The target is a polymerase beta nucleotidyltransferase domain-containing protein from Gammaproteobacteria.

Target sequence: MLAPKIQTYINRLTEKSPEITAIWLIGSRANGNAKHDSDWDLLVFGNADTYKNVENDDSLHLDEVDLLIVIDDEFSKPYGNPKTGSLKKWEWNVNSESEATYKGVKWIPDLEAEMDSMPNMGQFFEQKIKAVRVY

Starting minibinder sequence: SAAERIREFARSEGLSEEEADRFVDALKEAGVLDPEGEGISQPFQDFDVPDSEIEEMIQFMLEKFKKILKRQ

Computed backbone of the complex, before any changes:
Amino acid sequence: MLAPKIQTYINRLTEKSPEITAIWLIGSRANGNAKHDSDWDLLVFGNADTYKNVENDDSLHLDEVDLLIVIDDEFSKPYGNPKTGSLKKWEWNVNSESEATYKGVKWIPDLEAEMDSMPNMGQFFEQKIKAVRVY
Amino acid sequence: SAAERIREFARSEGLSEEEADRFVDALKEAGVLDPEGEGISQPFQDFDVPDSEIEEMIQFMLEKFKKILKRQ
């Protein structure tokens, strides 16, 4: 279930960009690992107009929302710190109308590690994680 | 910057300003933060690295750092 502020944001976004065909919640919020101050990571299926509309409208730049706009297979952030990627590399796989999986990681600590044993305090392991459709 | 956010987290967890600075420096020396402190070094471009996993890593490192501070 989305926070009311995020649902309001999605409503505003889809009203401004009616070409959006889907929005998926990804990351920690979709996988039950979020804290109260965790970002809302949204993967938005749109086009170049979608990207331009968000880039040019500061009212759509929420600090707590990490927005990735998918154009064909590739995605990028229209605001904030640059990030790009592709659905093929993430192994994006839609399982139903409401659920998808893709490549994430889980960090596993070495419980016996000390600060001076860097960089070996833990390891990132590939893990299939889920996305939940929210539009 | 990542260093500023981590310093604030360390301060909220009870570290002094000096201790928080030392924690950030330890993360830079270990390669977890880049040398300028702008970002967390991320080993994977083809994977989603959820913020929660980064936060767990930083929290684990802070707990280890706190133990070092207690040993003096």

Nothing here has been measured: every structure and every effect on binding is a computed prediction.

The first step changes binder proline 50 to alanine, and predicted binding holds about level. This loop proline only grazes the target's Ser28, Val105 and Ile129, and alanine makes no lasting contact. The ring apparently contributes little to the interface. The starting design remains the template, the best design so far, on which the next substitution is made.

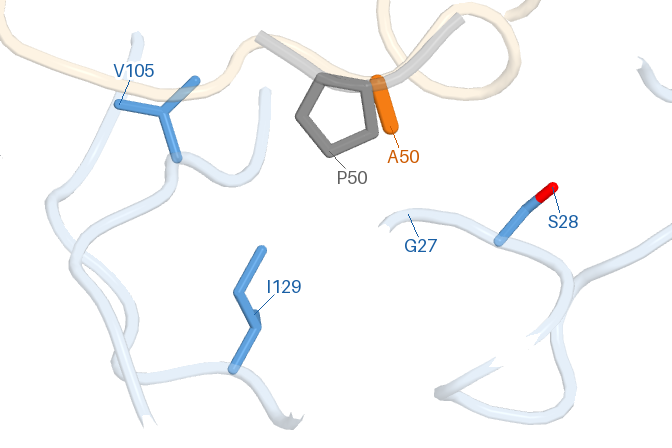
Proline 50 to alanine near target Ser28, Val105 and Ile129, with the old side chain in gray, the new one in orange and target residues in blue. These views use one predicted model apiece and draw its polar contacts as dashes; only those that persist from model to model count as bonds in the text.

Step two combines aspartate 46 to valine with isoleucine 54 to aspartate, and the calculations indicate that the pair strongly disfavors complex formation. In the template, loop residue Asp46 lies against target Lys89, and Ile54 in helix 3 rests on target Phe124. The variant cannot be placed reliably on the target. Removing a negative charge beside a lysine and introducing one beside an aromatic ring could both be costly, but this step cannot separate the two. Neither is kept.

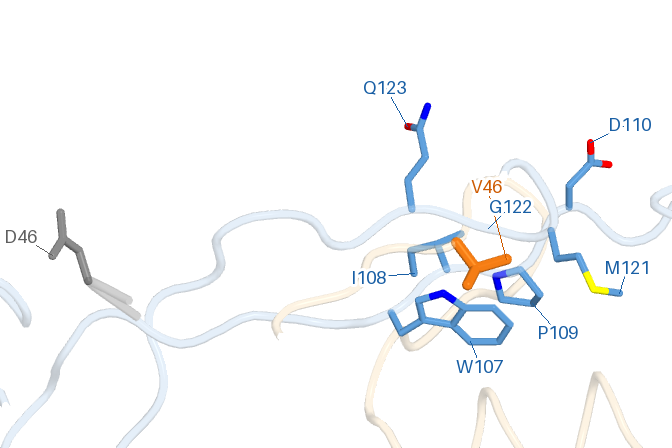
Aspartate 46 to valine, with the variant overlaid on the template's pose and target residues including Trp107, Pro109 and Met121 drawn.

Step three evaluates glutamate 56 to lysine, and the result is a tighter predicted binder than the template. Glu56, in binder helix 3, only brushes the target's Lys106 and Trp107, whereas the lysine forms a hydrogen bond to the Trp107 backbone. Lysine can donate to a backbone carbonyl, which a charged glutamate cannot, and the change also removes a negative charge from a helix rich in acidic residues. Either effect may help. Lys56 joins the template.

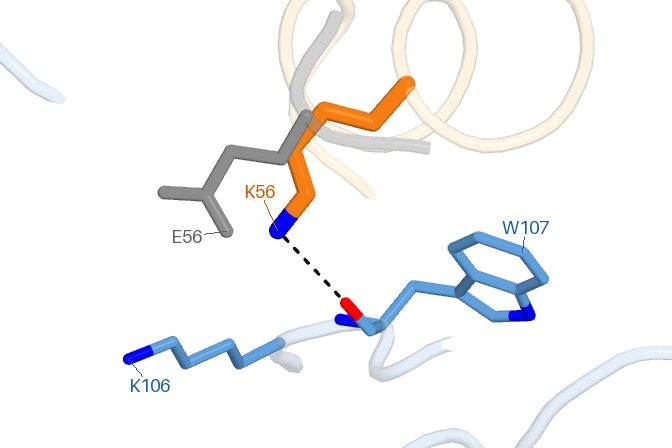
Glutamate 56 to lysine, beside target Lys106 and Trp107.

In step four, the form carrying leucine 27 to phenylalanine and phenylalanine 44 to leucine is modelled to grip the target less tightly. Binder Leu27, in helix 2, leans on target Met118, a contact the phenylalanine does not maintain. At loop position 44, leucine still meets target Phe124. Other contacts shift: binder Phe23 and Phe65 reach Met118 as Ala30 leaves it, binder Ile54 replaces Val49 against Phe124, and binder Lys64 loses its hydrogen bond to the backbone of target Leu111. The cost cannot be assigned to either substitution, and both are dropped.

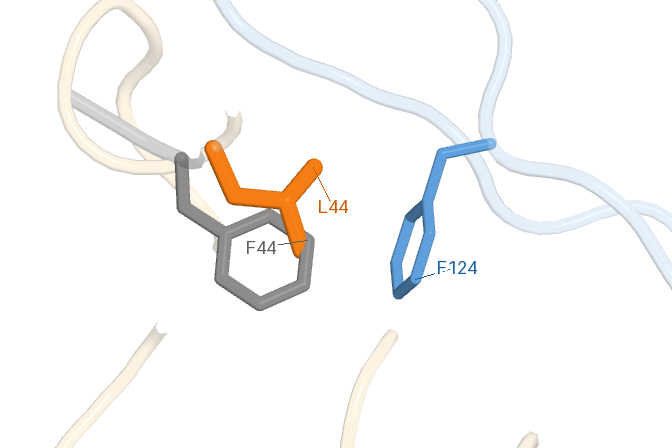
Phenylalanine 44 to leucine, beside target Phe124.

If the binder takes on glutamate 53 to phenylalanine and lysine 64 to valine, as in step five, its engagement will likely be severely impaired. Both positions lie in helix 3. Binder Glu53 lies along target Lys106 and hydrogen-bonds to the backbone of target Trp107. Binder Lys64 bonds to the target backbone at Leu111 and Ala113, touches Ala113, Met115 and Met121, and forms a salt bridge with Glu114. Neither new side chain can supply such polar interactions, which may explain why no dependable bound arrangement emerges. The template stands.

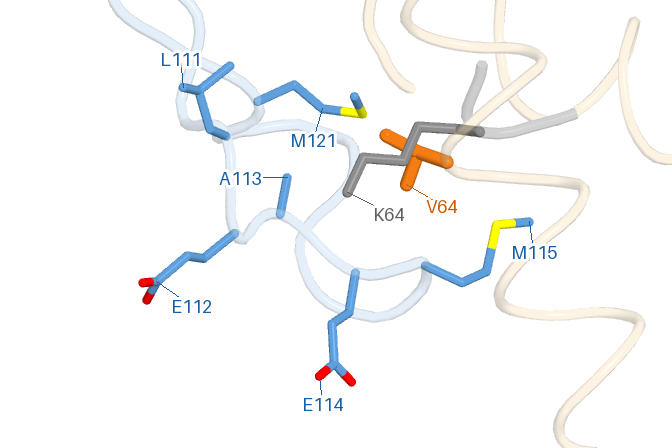
Lysine 64 to valine, among target Leu111, Ala113, Glu114, Met115 and Met121.

With methionine 57 to alanine, step six, the binder is expected to bind less tightly. From helix 3, the methionine spans two target aromatics, Trp107 and Phe124, while alanine reaches only Trp107. Binder Lys56 also loses its hydrogen bond to the target backbone, although binder Ser52 gains contact with target Asn33. A methyl group is probably too small to fill this hydrophobic space, and Met57 stays.

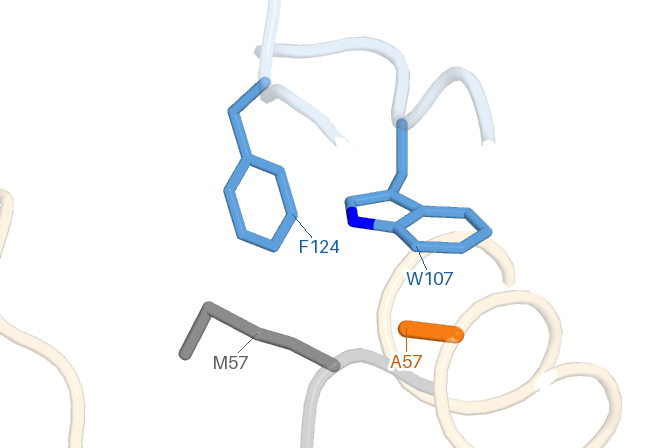
Methionine 57 to alanine, with target Trp107 and Phe124.

Step seven concerns phenylalanine 65 to leucine, and predicted binding worsens. Either side chain at this helix 3 position contacts target Met115, but the variant loses the salt bridge from binder Lys64 to target Glu114. Aromatic rings associate well with methionine sulfur, so leucine may be a poorer partner even though the contact survives. Phe65 is retained.

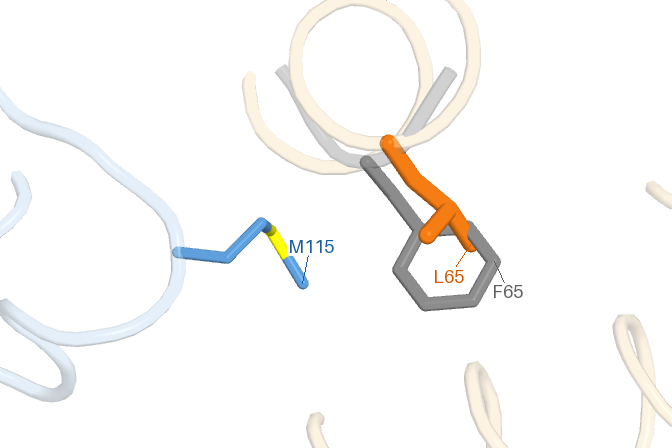
Phenylalanine 65 to leucine beside target Met115, with the old binder overlaid on the new pose.

For step eight, the calculations indicate that leucine 27 to phenylalanine alone disfavors complex formation. Once more the ring fails to settle on target Met118, which binder Ala26 now touches. Binder Ile54 again replaces Val49 against target Phe124, and binder Lys64 loses its salt bridge. This substitution is therefore harmful without its partner from step four, perhaps because the bulkier ring shifts how helix 2 sits. The template keeps Leu27.

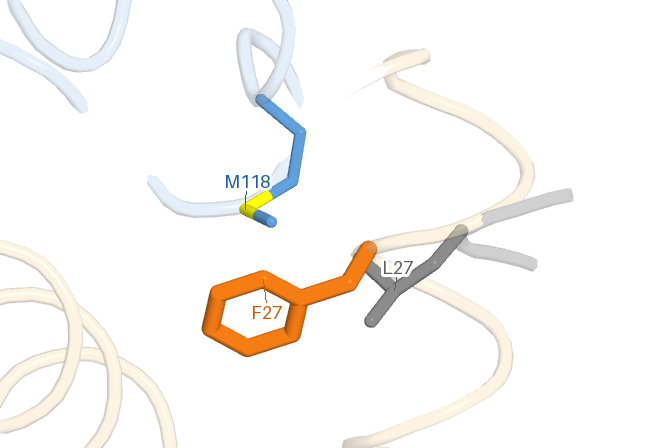
Leucine 27 to phenylalanine, near target Met118.

Step nine evaluates proline 50 to tyrosine with lysine 64 to tyrosine, giving a far looser predicted binder than the template. Binder Tyr50 gains contacts with target Gly27, Ser28 and Ile129 and a hydrogen bond to Asn33. Binder Tyr64 bonds to the backbone of target Met115 and lies against Met115, Met118 and Met121. However, the lysine's original hydrogen bonds and salt bridge are gone, and binder Phe65 and Ile68 both leave Met115. New contacts need not repay those they displace, and that seems to be the case here. The pair is discarded.

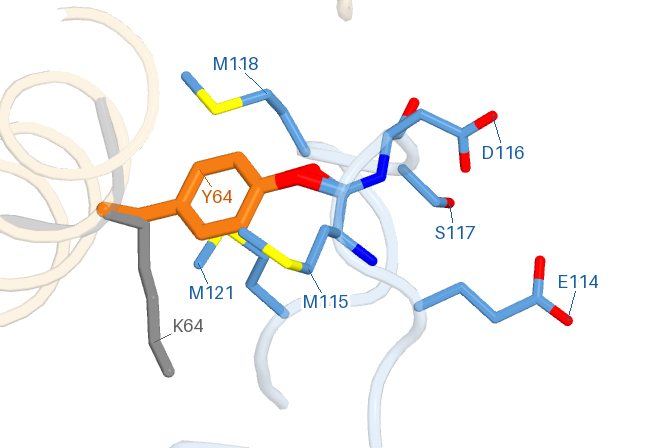
Lysine 64 to tyrosine near target Glu114, Met115, Met118 and Met121, with the old binder overlaid on the new pose.

In step ten, the leucine 27 to tryptophan form is predicted to grip the target less tightly. Tryptophan only skims target Met118, where leucine sits firmly. Both aromatic replacements thus weaken the same contact, suggesting that this site suits a smaller, aliphatic side chain. Leu27 stays.

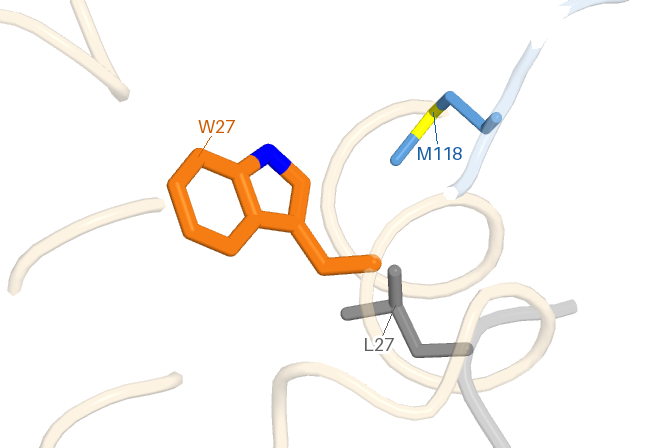
Leucine 27 to tryptophan, near target Met118.

If the binder takes on aspartate 46 to glutamate and phenylalanine 65 to leucine, in step eleven, engagement will likely be impaired. In the current template, Asp46 makes a backbone hydrogen bond with target Lys103; the glutamate instead lies against target Lys89. Binder Leu65 still meets target Met115, and binder Lys56 gains packing against target Trp107. Since the leucine is unfavorable by itself, we can say only that the glutamate does not rescue it. Neither is carried forward.

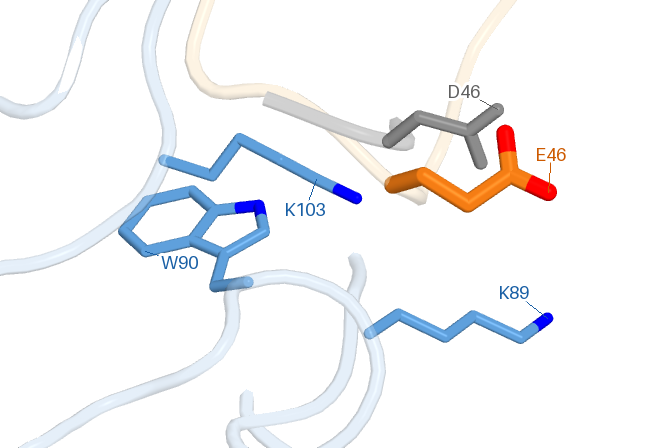
Aspartate 46 to glutamate, with target Lys89, Trp90 and Lys103.

With isoleucine 68 to tryptophan, step twelve, the binder is expected to bind more tightly. Both side chains, near the end of helix 3, contact target Met115, but the indole plausibly offers the methionine a broader surface. The neighbors adjust as well: binder Arg71 takes over the salt bridge to target Glu114 from Lys64, which also leaves Met115. Trp68 enters the template alongside Lys56.

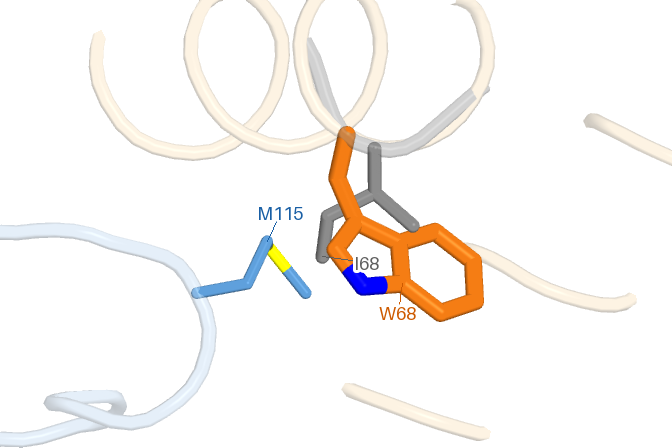
Isoleucine 68 to tryptophan beside target Met115, with the old binder overlaid on the new pose.

Step thirteen turns to aspartate 48 to proline, and computed binding worsens. This binder loop aspartate forms a salt bridge with target Lys83, contacts Trp90 and Tyr102, and hydrogen-bonds to Tyr102. Its backbone also pairs with the target strand at Lys103 and Val105. Proline keeps only the Trp90 contact, probably because it has neither a carboxylate nor a backbone NH. Contacts gained by binder Leu27 with target Met118 and binder Pro43 with target Phe124 do not appear to compensate, and Asp48 remains.

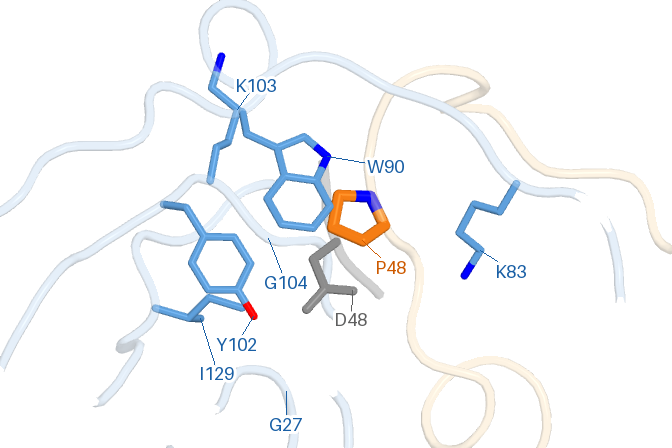
Aspartate 48 to proline, among target Lys83, Trp90, Tyr102 and Lys103.

In step fourteen, the calculations indicate that phenylalanine 60 to tyrosine with methionine 61 to alanine strongly disfavors complex formation. In helix 3 of the template, Phe60 nestles among target Trp107, Pro109, Leu111 and Met121, while Met61 covers target Met118, Pro119 and Met121. The variant has no trustworthy docked position. Burying a hydroxyl among nonpolar residues could be responsible, as could the gap left by alanine, or both. The template is unchanged.

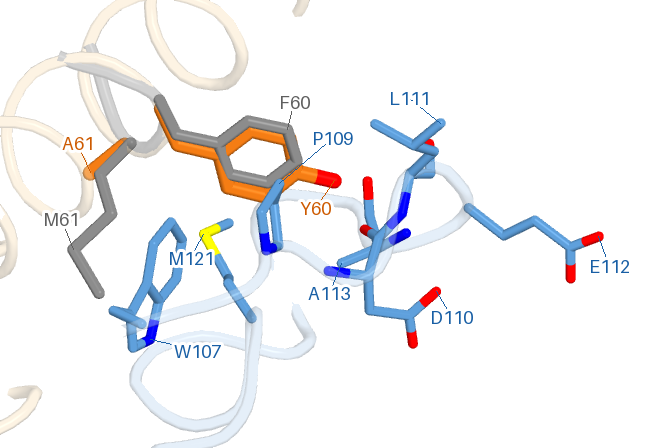
Phenylalanine 60 to tyrosine and methionine 61 to alanine near target Trp107, Pro109, Leu111 and Met121, with the variant overlaid on the template's pose.

Step fifteen evaluates aspartate 46 to valine alone, and the result is a looser predicted binder. In this template Asp46 forms a salt bridge with target Lys89, whereas valine finds no stable partner. The neighboring loop residues suffer too: binder Phe47 leaves target Val105, and binder Asp48 loses its hydrogen bonds to target Tyr102 and Lys103. Binder Leu27 and Phe44 do gain contacts, with target Met118 and Pro119 respectively. The aspartate, which is kept, may help hold the loop against the target strand. The larger loss in step two suggests that isoleucine 54 to aspartate adds harm of its own, though the templates differ.

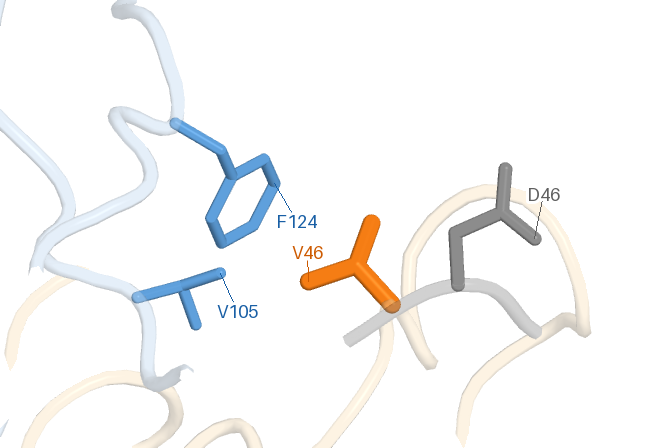
Aspartate 46 to valine, with target Val105 and Phe124 drawn and the old binder overlaid on the new pose.

In step sixteen, the form carrying valine 49 to phenylalanine and aspartate 51 to serine is modelled to grip the target more tightly. At loop position 49, phenylalanine meets the same target residues as valine, Val105 and Phe124, with a larger side chain. Binder Asp51, in helix 3, sits close to the like charges of target Asp39 and Asp41. Serine removes that charge, keeps the backbone hydrogen bond to target Ser28 and adds one through its side chain. Binder Phe47 also gains contact with target Glu126. Fuller packing and relief of repulsion are both plausible causes, but neither substitution is tested alone. Both are kept.

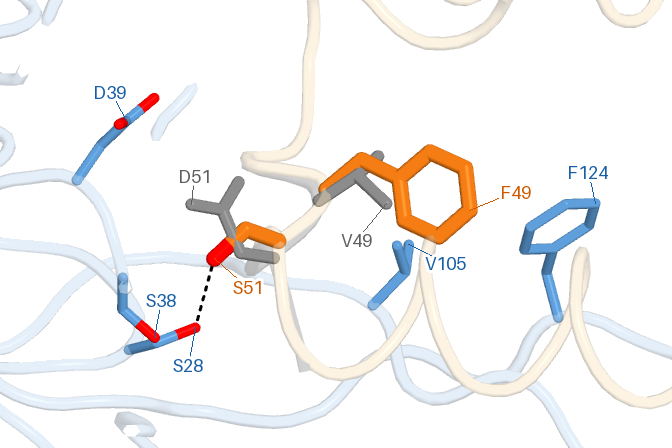
Valine 49 to phenylalanine and aspartate 51 to serine, with target Ser28, Asp39, Val105 and Phe124.

The best design overall thus carries Phe49, Ser51, Lys56 and Trp68. It is predicted to bind far better than the starting design, and its interface is modelled with confidence.

Final sequence: SAAERIREFARSEGLSEEEADRFVDALKEAGVLDPEGEGISQPFQDFDFPSSEIEKMIQFMLEKFKKWLKRQ

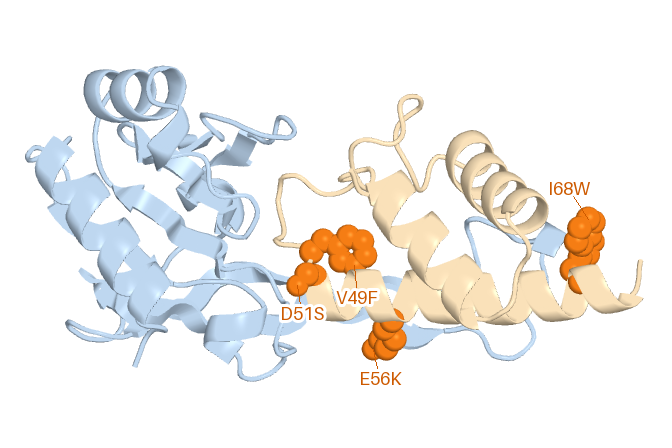
The whole final complex, with the target in pale blue, the binder in pale orange and the side chains that differ from the start as orange spheres.

The predictions favor a binder that engages this target through a loop and the helix that follows it. In the loop, they favor aspartates at 46 and 48, near target Lys89 and Lys83, with the backbone at 48 free to pair with the target strand. Hydrophobic side chains at 44, 47 and 49 cover target Val105 and Phe124. Early in helix 3, the best design places a small, neutral hydrogen-bonding residue at 51, near the target's aspartates.

Further along the helix, binder Glu53, Lys56 and Lys64 use long polar side chains to reach the target backbone, and Arg71 pairs with target Glu114. Binder Met57, Phe60 and Met61 supply nonpolar bulk against the target surface from Trp107 to Met121, while aromatics at 65 and 68 suit target Met115. The predictions disfavor aromatics at binder position 27, valine at 46, proline at 48, alanine at 57 and leucine at 65. The largest predicted losses come from paired substitutions that replace Lys64 or disturb the hydrophobic face of helix 3.